# Side-chain substitutions in a nanobody against an OmpR family regulator

The target is a DNA-binding response regulator of the OmpR family, possibly a single domain of it: MPETQVKPKVLVADDERVIADTLAIILNQSGFEATAVYSGEKAVETAKTLKPDMLISDVIMTDLNGIDAAIKIRALLPSCKILLFSGQAATADLLDRARVQGHEFEILAKPVHPQDLLARLRS

The starting binder is a 116-residue nanobody: QLQLVESGGGLVQAGGSMRLSCAASGSISGLDFGWHRQAPGKQRELVAAILPGGAAVDDSVKGRFTISRDNTKNTVYLQMNSLKVEDTAVYYCARLEFTSLLRTYWGQGTQVTVSS

Predicted complex (target, then binder):
């Protein structure tokens, strides 16, 4: 993967603000340009202007879930790399429904440790 | 479960220094940690994180705060220099792991009060 001085833009979506903000700070110090949002609908809205290179999103969020947000963002930004946090049986059902609709996503199983996240983003 | 206890807070004048300690009940080798803070009326925010591969700090404290660890003492530290009144908060140490659960196990924290 080529190294450049332009930092990849990462949109982080999690309705737990401490988690989203913590991830953004870590990413900003790890060679990325990270922006935190706190809902799925805000993630879709922000993606229109930010045009991120990557989306990291929790699946379970109270307004628009992360899978539906990711589907919308992929339609807007086909080259955006998408990584979803998943760790529940209900999450498996949502992922299966998306798969039937032709959408597959890269998953990082919870609990998510920052080192594992960084490794996945750099791969 | 790893237990974490914060200490080292207190009253300090602006411009001063203070070192916070986070004592763990077991090995910290290979684990990720963060210092967070919560000022009155504000949301809890990450101040600094330490991973096996390096450290990250919030821009508001960059150049002033340093996070470090001593694996032989199972302790994580936050060195705070050039303290400002705006740094007044309860400081919490936590192991960094991200889950769908809304609750992170936060201790009592340690109060840092910076006076002018």
């Amino acid at each position: 993967m080529p190294e450049t001085q332009v930092k990849p833009k990462v949109l982080v979506a999690d309705d737990e603000r401490v988690i989203a903000d913590t991830l953004a700070i870590i990413l900003n110090q790890s060679g990325f340009e990270a922006t935190a949002v706190y809902s799925g609908e805000k993630a879709v809205e922000t993606a229109k202007t930010l045009k991120p290179d990557m989306l990291i999103s929790d699946v379970i969020m109270t307004d628009l879930n992360g899978i539906d947000a990711a589907i919308k963002i992929r339609a807007l930004l086909p080259s955006c790399k998408i990584l979803l946090f998943s760790g529940q049986a209900a999450t498996a059902d949502l992922l299966d429904r998306a798969r039937v609709q032709g959408h597959e996503f890269e998953i990082l199983a919870k609990p998510v440790h920052p080192q594992d996240l960084l490794a996945r983003l750099r791969s | 479960q790893l237990q974490l206890v914060e200490s080292g807070g207190g009253l300090v004048q602006a411009g001063g220094s203070m070192r916070l300690s986070c004592a763990a009940s077991g090995s910290i080798s290979g684990l990720d940690f963060g210092w967070h803070r919560q000022a009155p009326g504000k949301q809890r925010e990450l101040v600094a994180a330490i991973l096996p591969g390096g450290a990250a700090v919030d821009d508001s404290v960059k150049g002033r705060f340093t996070i470090s660890r001593d694996n032989t003492k199972n302790t994580v530290y936050l060195q705070m220099n050039s303290l400002k009144v705006e740094d007044t908060a309860v400081y919490y140490c936590a192991r960094l792991e991200f889950t769908s659960l809304l609750r992170t196990y936060w201790g009592q924290g340690t109060q840092v009060t910076v006076s002018s």

Numbering runs sequentially along each chain and follows no antibody scheme. Every structure and outcome here is a computed prediction, and none comes from an experiment.

The site spans the target helix carrying Ile19, Thr22, Leu23, Ile25, Ile26 and Gln29, and the loop from Pro111 to Pro114, which enters another helix at Gln115. The nanobody meets it with all three binding loops (CDR1, CDR2 and CDR3) and framework residue Leu46. Each variant is built on, and compared with, the best design so far, called the incumbent.

1. What do Val57 to Leu and Leu96 to His do to binding? Prediction: it becomes much weaker. In the starting binder, Val57 in CDR2 makes a backbone hydrogen bond to target Gln29, and Leu96 in CDR3 rests against target Pro114. The variant has no reliable bound structure. Polar histidine may suit the proline ring poorly, but either substitution could be responsible.

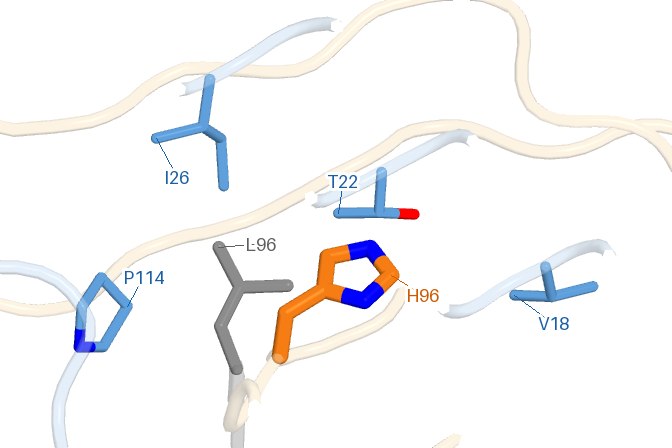
Leu96 to His near target Val18, Thr22, Ile26 and Pro114, with the old side chain gray, the new one orange and target residues blue. The close-ups each come from a single predicted structure, whose polar contacts are dashed; a bond that most other predictions lack is treated as absent in the text.

2. Could Asp32 to Gly and Leu51 to Tyr boost binding? Prediction: yes, they likely do, and both enter the incumbent. In CDR1, position 32 gives up its contact with target Pro114 and its hydrogen bond to the Gln115 backbone. In CDR2, Leu51 touches target Pro114 and Gln115, whereas Tyr51 reaches Ile26, Pro114 and Leu118. Binder Ala56 also gains target Ile26. The ring plausibly fills this hydrophobic patch better, though the pair is only tested together.

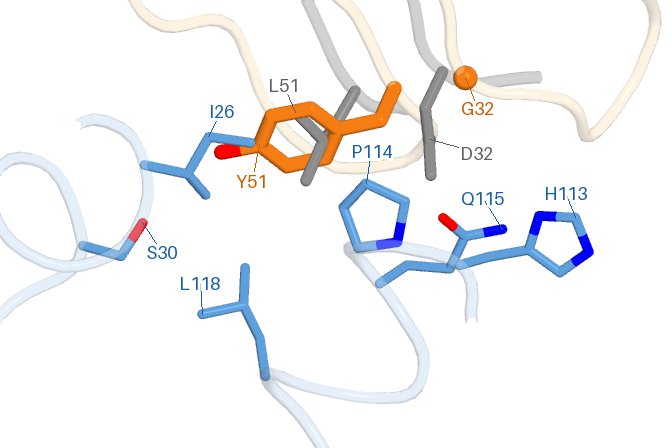
Leu51 to Tyr and Asp32 to Gly, with target Ile26, Pro114, Gln115 and Leu118.

3. How does a variant with Glu97 to Tyr and Phe98 to Ile compare? Prediction: it binds far more weakly. In the incumbent's CDR3, Glu97 lies against target Pro111, while Phe98 nestles among target Ile19, Thr22, Leu23, Phe85, Val112 and Pro114. The variant cannot be placed with confidence. Isoleucine may underfill this largely nonpolar pocket, although Tyr97 could also contribute.

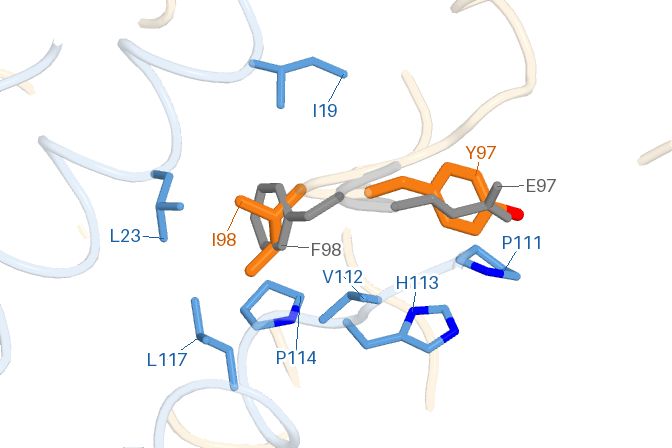
Phe98 to Ile and Glu97 to Tyr, with target Ile19, Leu23, Pro111 and Pro114.

4. What follows from Tyr51 to Leu and Ser100 to Pro? Prediction: binding weakens sharply. Leucine removes the ring lying against target Ile26, Pro114 and Leu118, and proline removes the CDR3 serine that hydrogen-bonds to target Lys110. With no dependable structure for the variant, either loss is a possible cause.

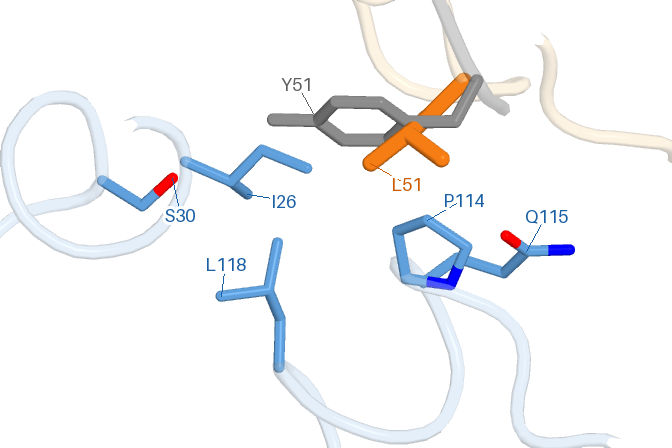
Tyr51 to Leu, overlaid on the incumbent's pose, near target Ile26, Pro114 and Leu118.

5. Could Gly30 to Met and Asp58 to Glu strengthen binding? Prediction: no, it likely stays about level, and neither is kept. Binder Gly30 grazes target Gln115, while Met30 makes a backbone hydrogen bond to it. The longer Glu58 settles against target Ile25, which the aspartate only brushes. These closer contacts bring no evident benefit.

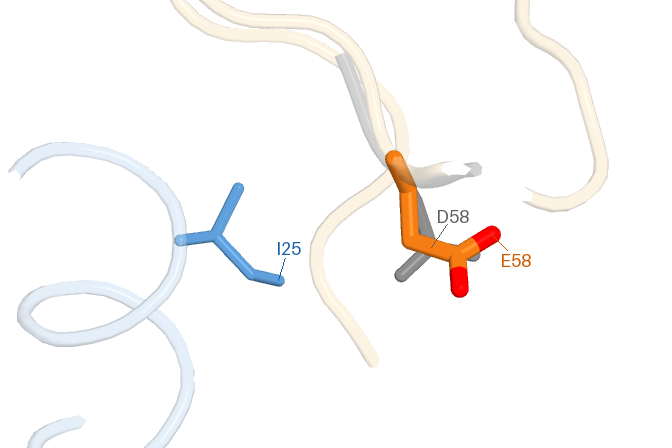
Binder Asp58 to Glu, beside target Ile25.

6. How does the nanobody bind with Ala49 to Ile and Leu101 to Asn? Prediction: much more weakly than the incumbent. Ala49 in CDR2 sits against target Ile26, and Leu101 in CDR3 just reaches target Gln88. No convincing complex emerges. A branched side chain may crowd the space that alanine fits, but its effect is not isolated.

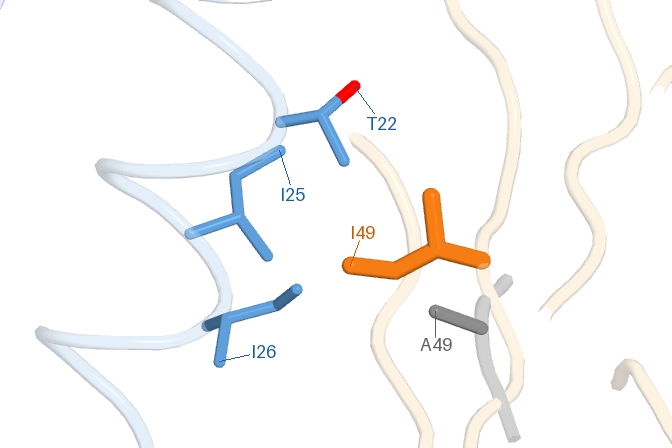
Ala49 to Ile, with target Thr22, Ile25 and Ile26.

7. What is the effect of Tyr51 to Leu with Arg103 to Lys? Prediction: binding becomes far weaker. Arg103 in CDR3 forms a salt bridge with target Asp14, and lysine keeps the charge but alters the geometry. The variant's placement is uncertain. Both variants that restore Leu51 fare badly, hinting that the ring matters, though each carries another substitution.

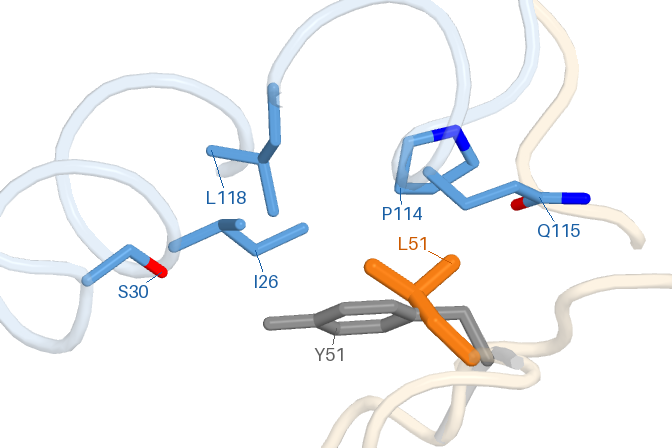
Tyr51 to Leu, superimposed on the incumbent's pose, with target Ile26, Pro114 and Leu118.

8. Could Leu101 to Phe improve binding? Prediction: no, it likely changes little, so leucine stays. The binder trades a glancing contact with target Gln88 for a ring against target Glu16. A charged loop residue probably offers little reward for extra hydrophobic bulk.

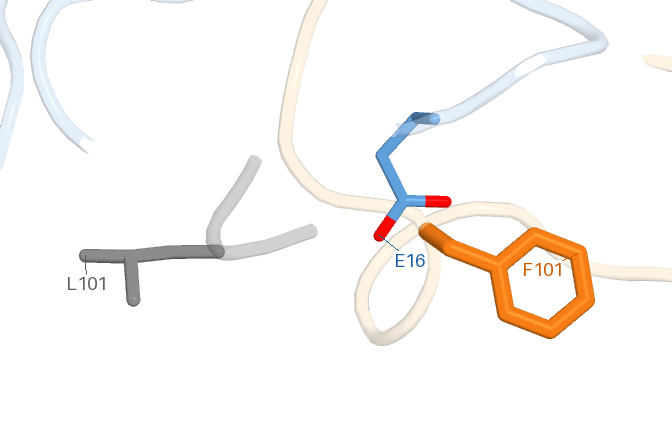
Leu101 to Phe beside target Glu16, with the old binder overlaid on the new pose.

9. How does the Leu31 to Trp variant compare? Prediction: it binds more tightly and becomes the incumbent. Leu31 in CDR1 has no consistent partner, whereas tryptophan lies against target Pro111 and His113. Its broad ring suits these cyclic side chains, which may explain the gain, even though binder Phe98 loses its backbone hydrogen bond with target Val112.

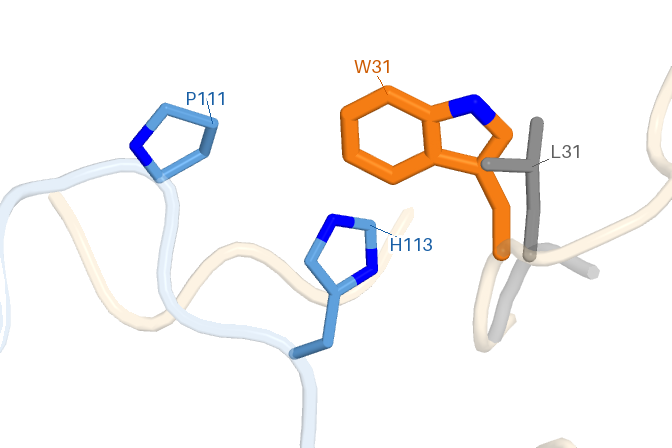
Leu31 to Trp, with target Pro111 and His113.

10. What happens with Glu97 to Pro and Leu102 to Pro? Prediction: binding drops steeply. In the incumbent, Glu97 touches target Pro111 and pairs backbone to backbone with target Val112, while Leu102 makes no lasting contact. The variant finds no trustworthy fit. Proline lacks an amide hydrogen and restricts the backbone, so it may break that pairing or distort CDR3.

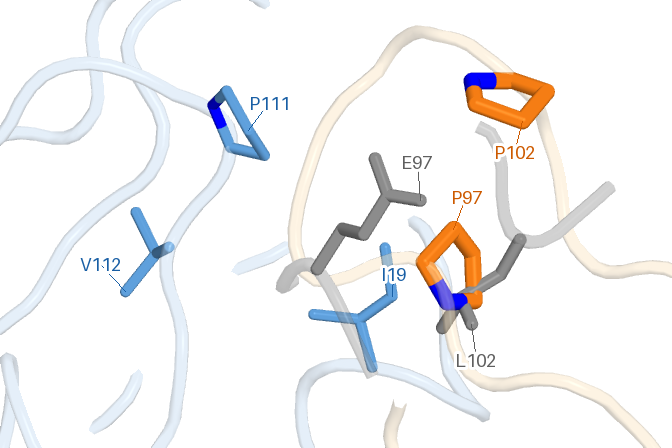
Glu97 to Pro and Leu102 to Pro, with target Ile19, Pro111 and Val112.

11. Could Trp31 to Ile and Tyr51 to Phe boost binding? Prediction: yes, they likely do, and both are carried forward. Ile31 gives up tryptophan's contacts, while Phe51 keeps target Ile26, Pro114 and Leu118. Elsewhere, binder Leu101 gains a backbone hydrogen bond to target Glu16 and contact with target Val18, and binder Thr99 leaves target Lys110. Shedding a hydroxyl may suit the nonpolar patch, but this pair alone cannot show it.

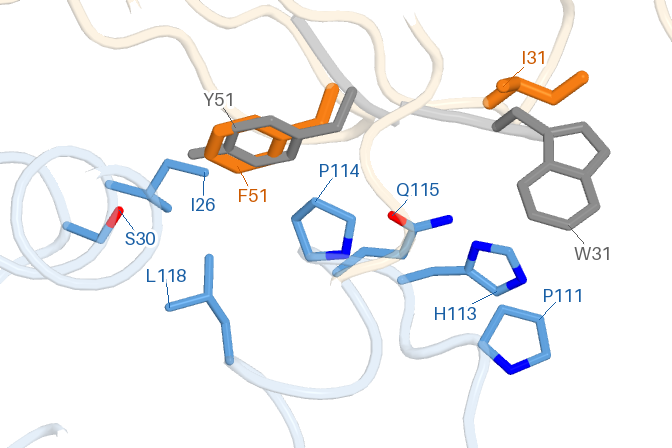
Tyr51 to Phe and Trp31 to Ile, with target Ile26, Pro111, His113, Pro114 and Leu118.

12. How does a variant with Gly30 to Ala and Phe51 to Glu bind? Prediction: far more weakly than the incumbent. Binder Gly30 makes a backbone hydrogen bond to target Gln115, and Phe51 covers the hydrophobic patch. The new contacts cannot be reliably assigned. Burying a charge on that patch is probably costly, and alanine might also strain CDR1.

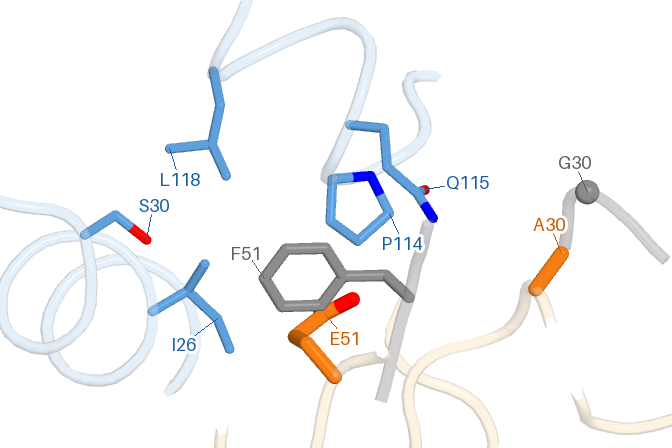
Phe51 to Glu and Gly30 to Ala, with target Ile26, Pro114, Gln115 and Leu118.

13. What do Phe51 to Tyr and Glu97 to Pro do to binding? Prediction: it becomes much weaker. Tyr51 keeps the same partners, but Pro97 loses target Pro111 and the Val112 backbone bond, and merely skims Ile19. Binder Leu101 leaves target Glu16 and Val18, while binder Thr99 picks up target Pro111. The pattern suggests a disturbed CDR3.

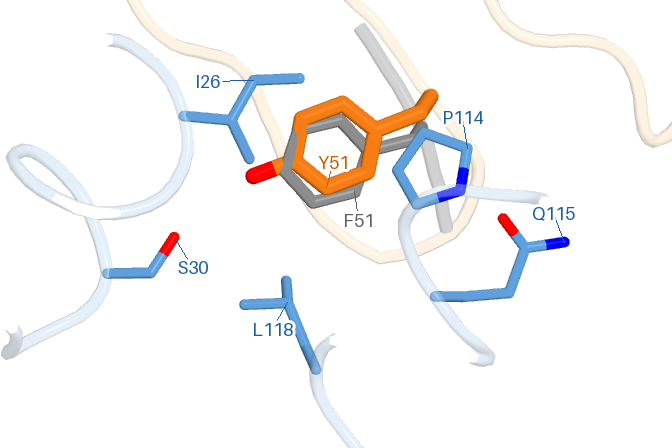
Phe51 to Tyr, with target Ile26, Pro114 and Leu118.

14. Could Phe51 to Tyr alone strengthen binding? Prediction: no, it likely reduces it. Either ring meets target Ile26, Pro114 and Leu118, so the hydroxyl may be unwelcome among nonpolar neighbors. The backbone bond with target Val112 also moves from binder Glu97 to Phe98, and binder Thr99 gains target Pro111. This loss is smaller than in variant 13, implicating Pro97 in the extra damage there.

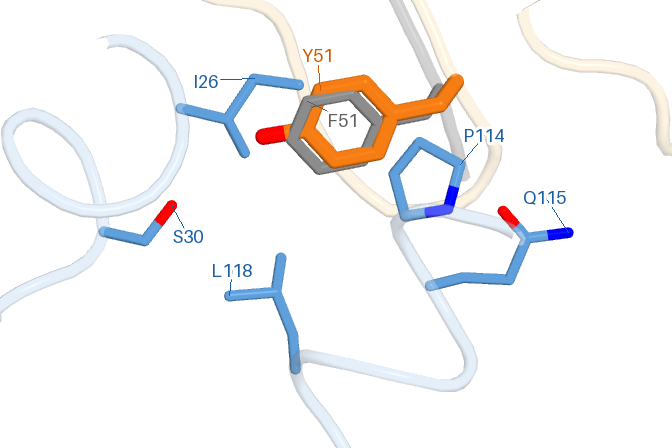
Phe51 to Tyr, near target Ile26, Ser30, Pro114, Gln115 and Leu118.

15. How does the nanobody fare with Phe98 to Arg and Leu101 to Val? Prediction: it binds far more weakly than the incumbent. Arginine replaces the ring in the pocket around target Ile19, Leu23 and Phe85, and valine shortens the side chain beside target Val18. No credible arrangement results. Charge in a greasy pocket is a plausible cause, though it is not tested alone.

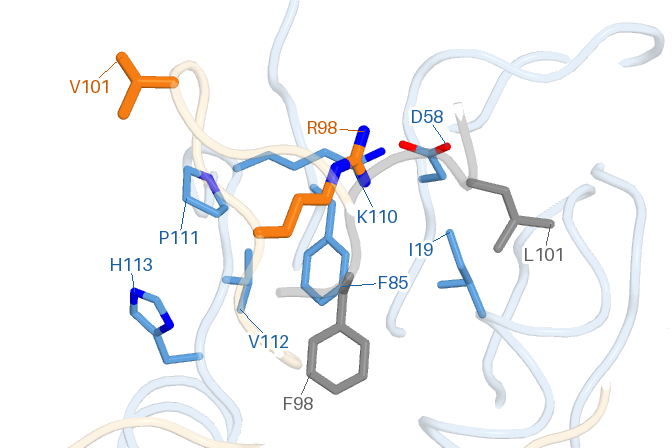
Phe98 to Arg and Leu101 to Val, overlaid on the incumbent's pose, with target Ile19, Phe85 and Val112.

16. What follows from Gly32 to Asp and Phe51 to Tyr? Prediction: binding weakens greatly. Unlike glycine, Asp32 touches target His113 and Pro114, hydrogen-bonding to the histidine. The nanobody shifts, and its Ser100 bonds to target Asp58. However, binder Tyr51 misses target Leu118, Leu96 loses target Pro114, and Glu97 loses target Pro111 and Val112. Tyrosine alone costs less, so aspartate probably adds harm by displacing the binder.

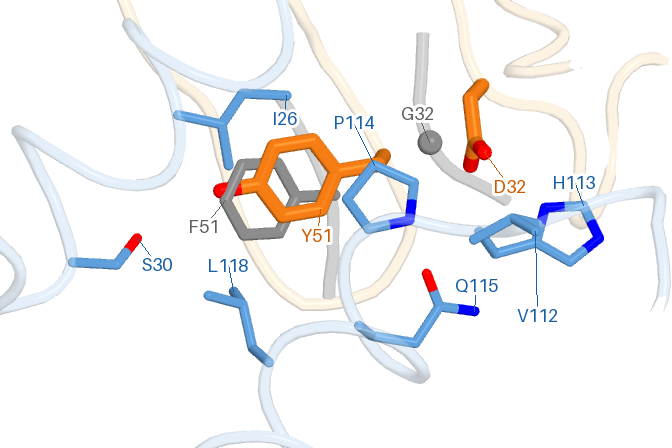
Phe51 to Tyr and Gly32 to Asp, with target Ile26, His113, Pro114 and Leu118.

The best design overall is variant 11, which carries Leu31 to Ile, Asp32 to Gly and Leu51 to Phe. Its interface is confidently modelled, and it is predicted to bind far better than the start.

Its sequence is: QLQLVESGGGLVQAGGSMRLSCAASGSISGIGFGWHRQAPGKQRELVAAIFPGGAAVDDSVKGRFTISRDNTKNTVYLQMNSLKVEDTAVYYCARLEFTSLLRTYWGQGTQVTVSS

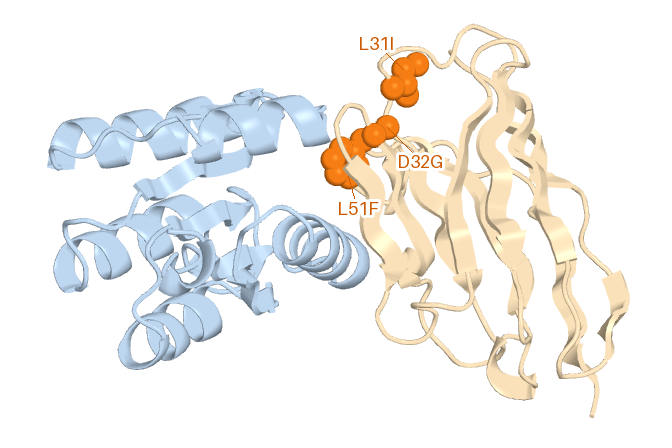
The final complex, with the target pale blue, the binder pale orange and side chains that differ from the start as orange spheres.

## What this target wants from a binder

The predictions favor two nonpolar aromatic anchors: Phe98 in the pocket around target Ile19, Leu23, Phe85 and Val112, and Phe51 across target Ile26, Pro114 and Leu118. The preference for phenylalanine over tyrosine at 51 is tested directly, while the case for Phe98 rests on contacts and paired substitutions. Around them, the binder's aliphatic Leu46, Ala49 and Ala56 line the target helix, and Leu96 covers target Pro114.

Backbone hydrogen bonds join binder Gly30, Val57, Glu97 and Leu101 to target Gln115, Gln29, Val112 and Glu16, respectively. Position 32 appears better as glycine than aspartate, and position 31 need not touch the target.

The predictions argue against proline at 97 and, less certainly, against charged or smaller side chains at the anchors, bulk at 49 and polarity at 96. They favor a snug hydrophobic fit with the backbone pairing intact, and an added contact is not always a gain.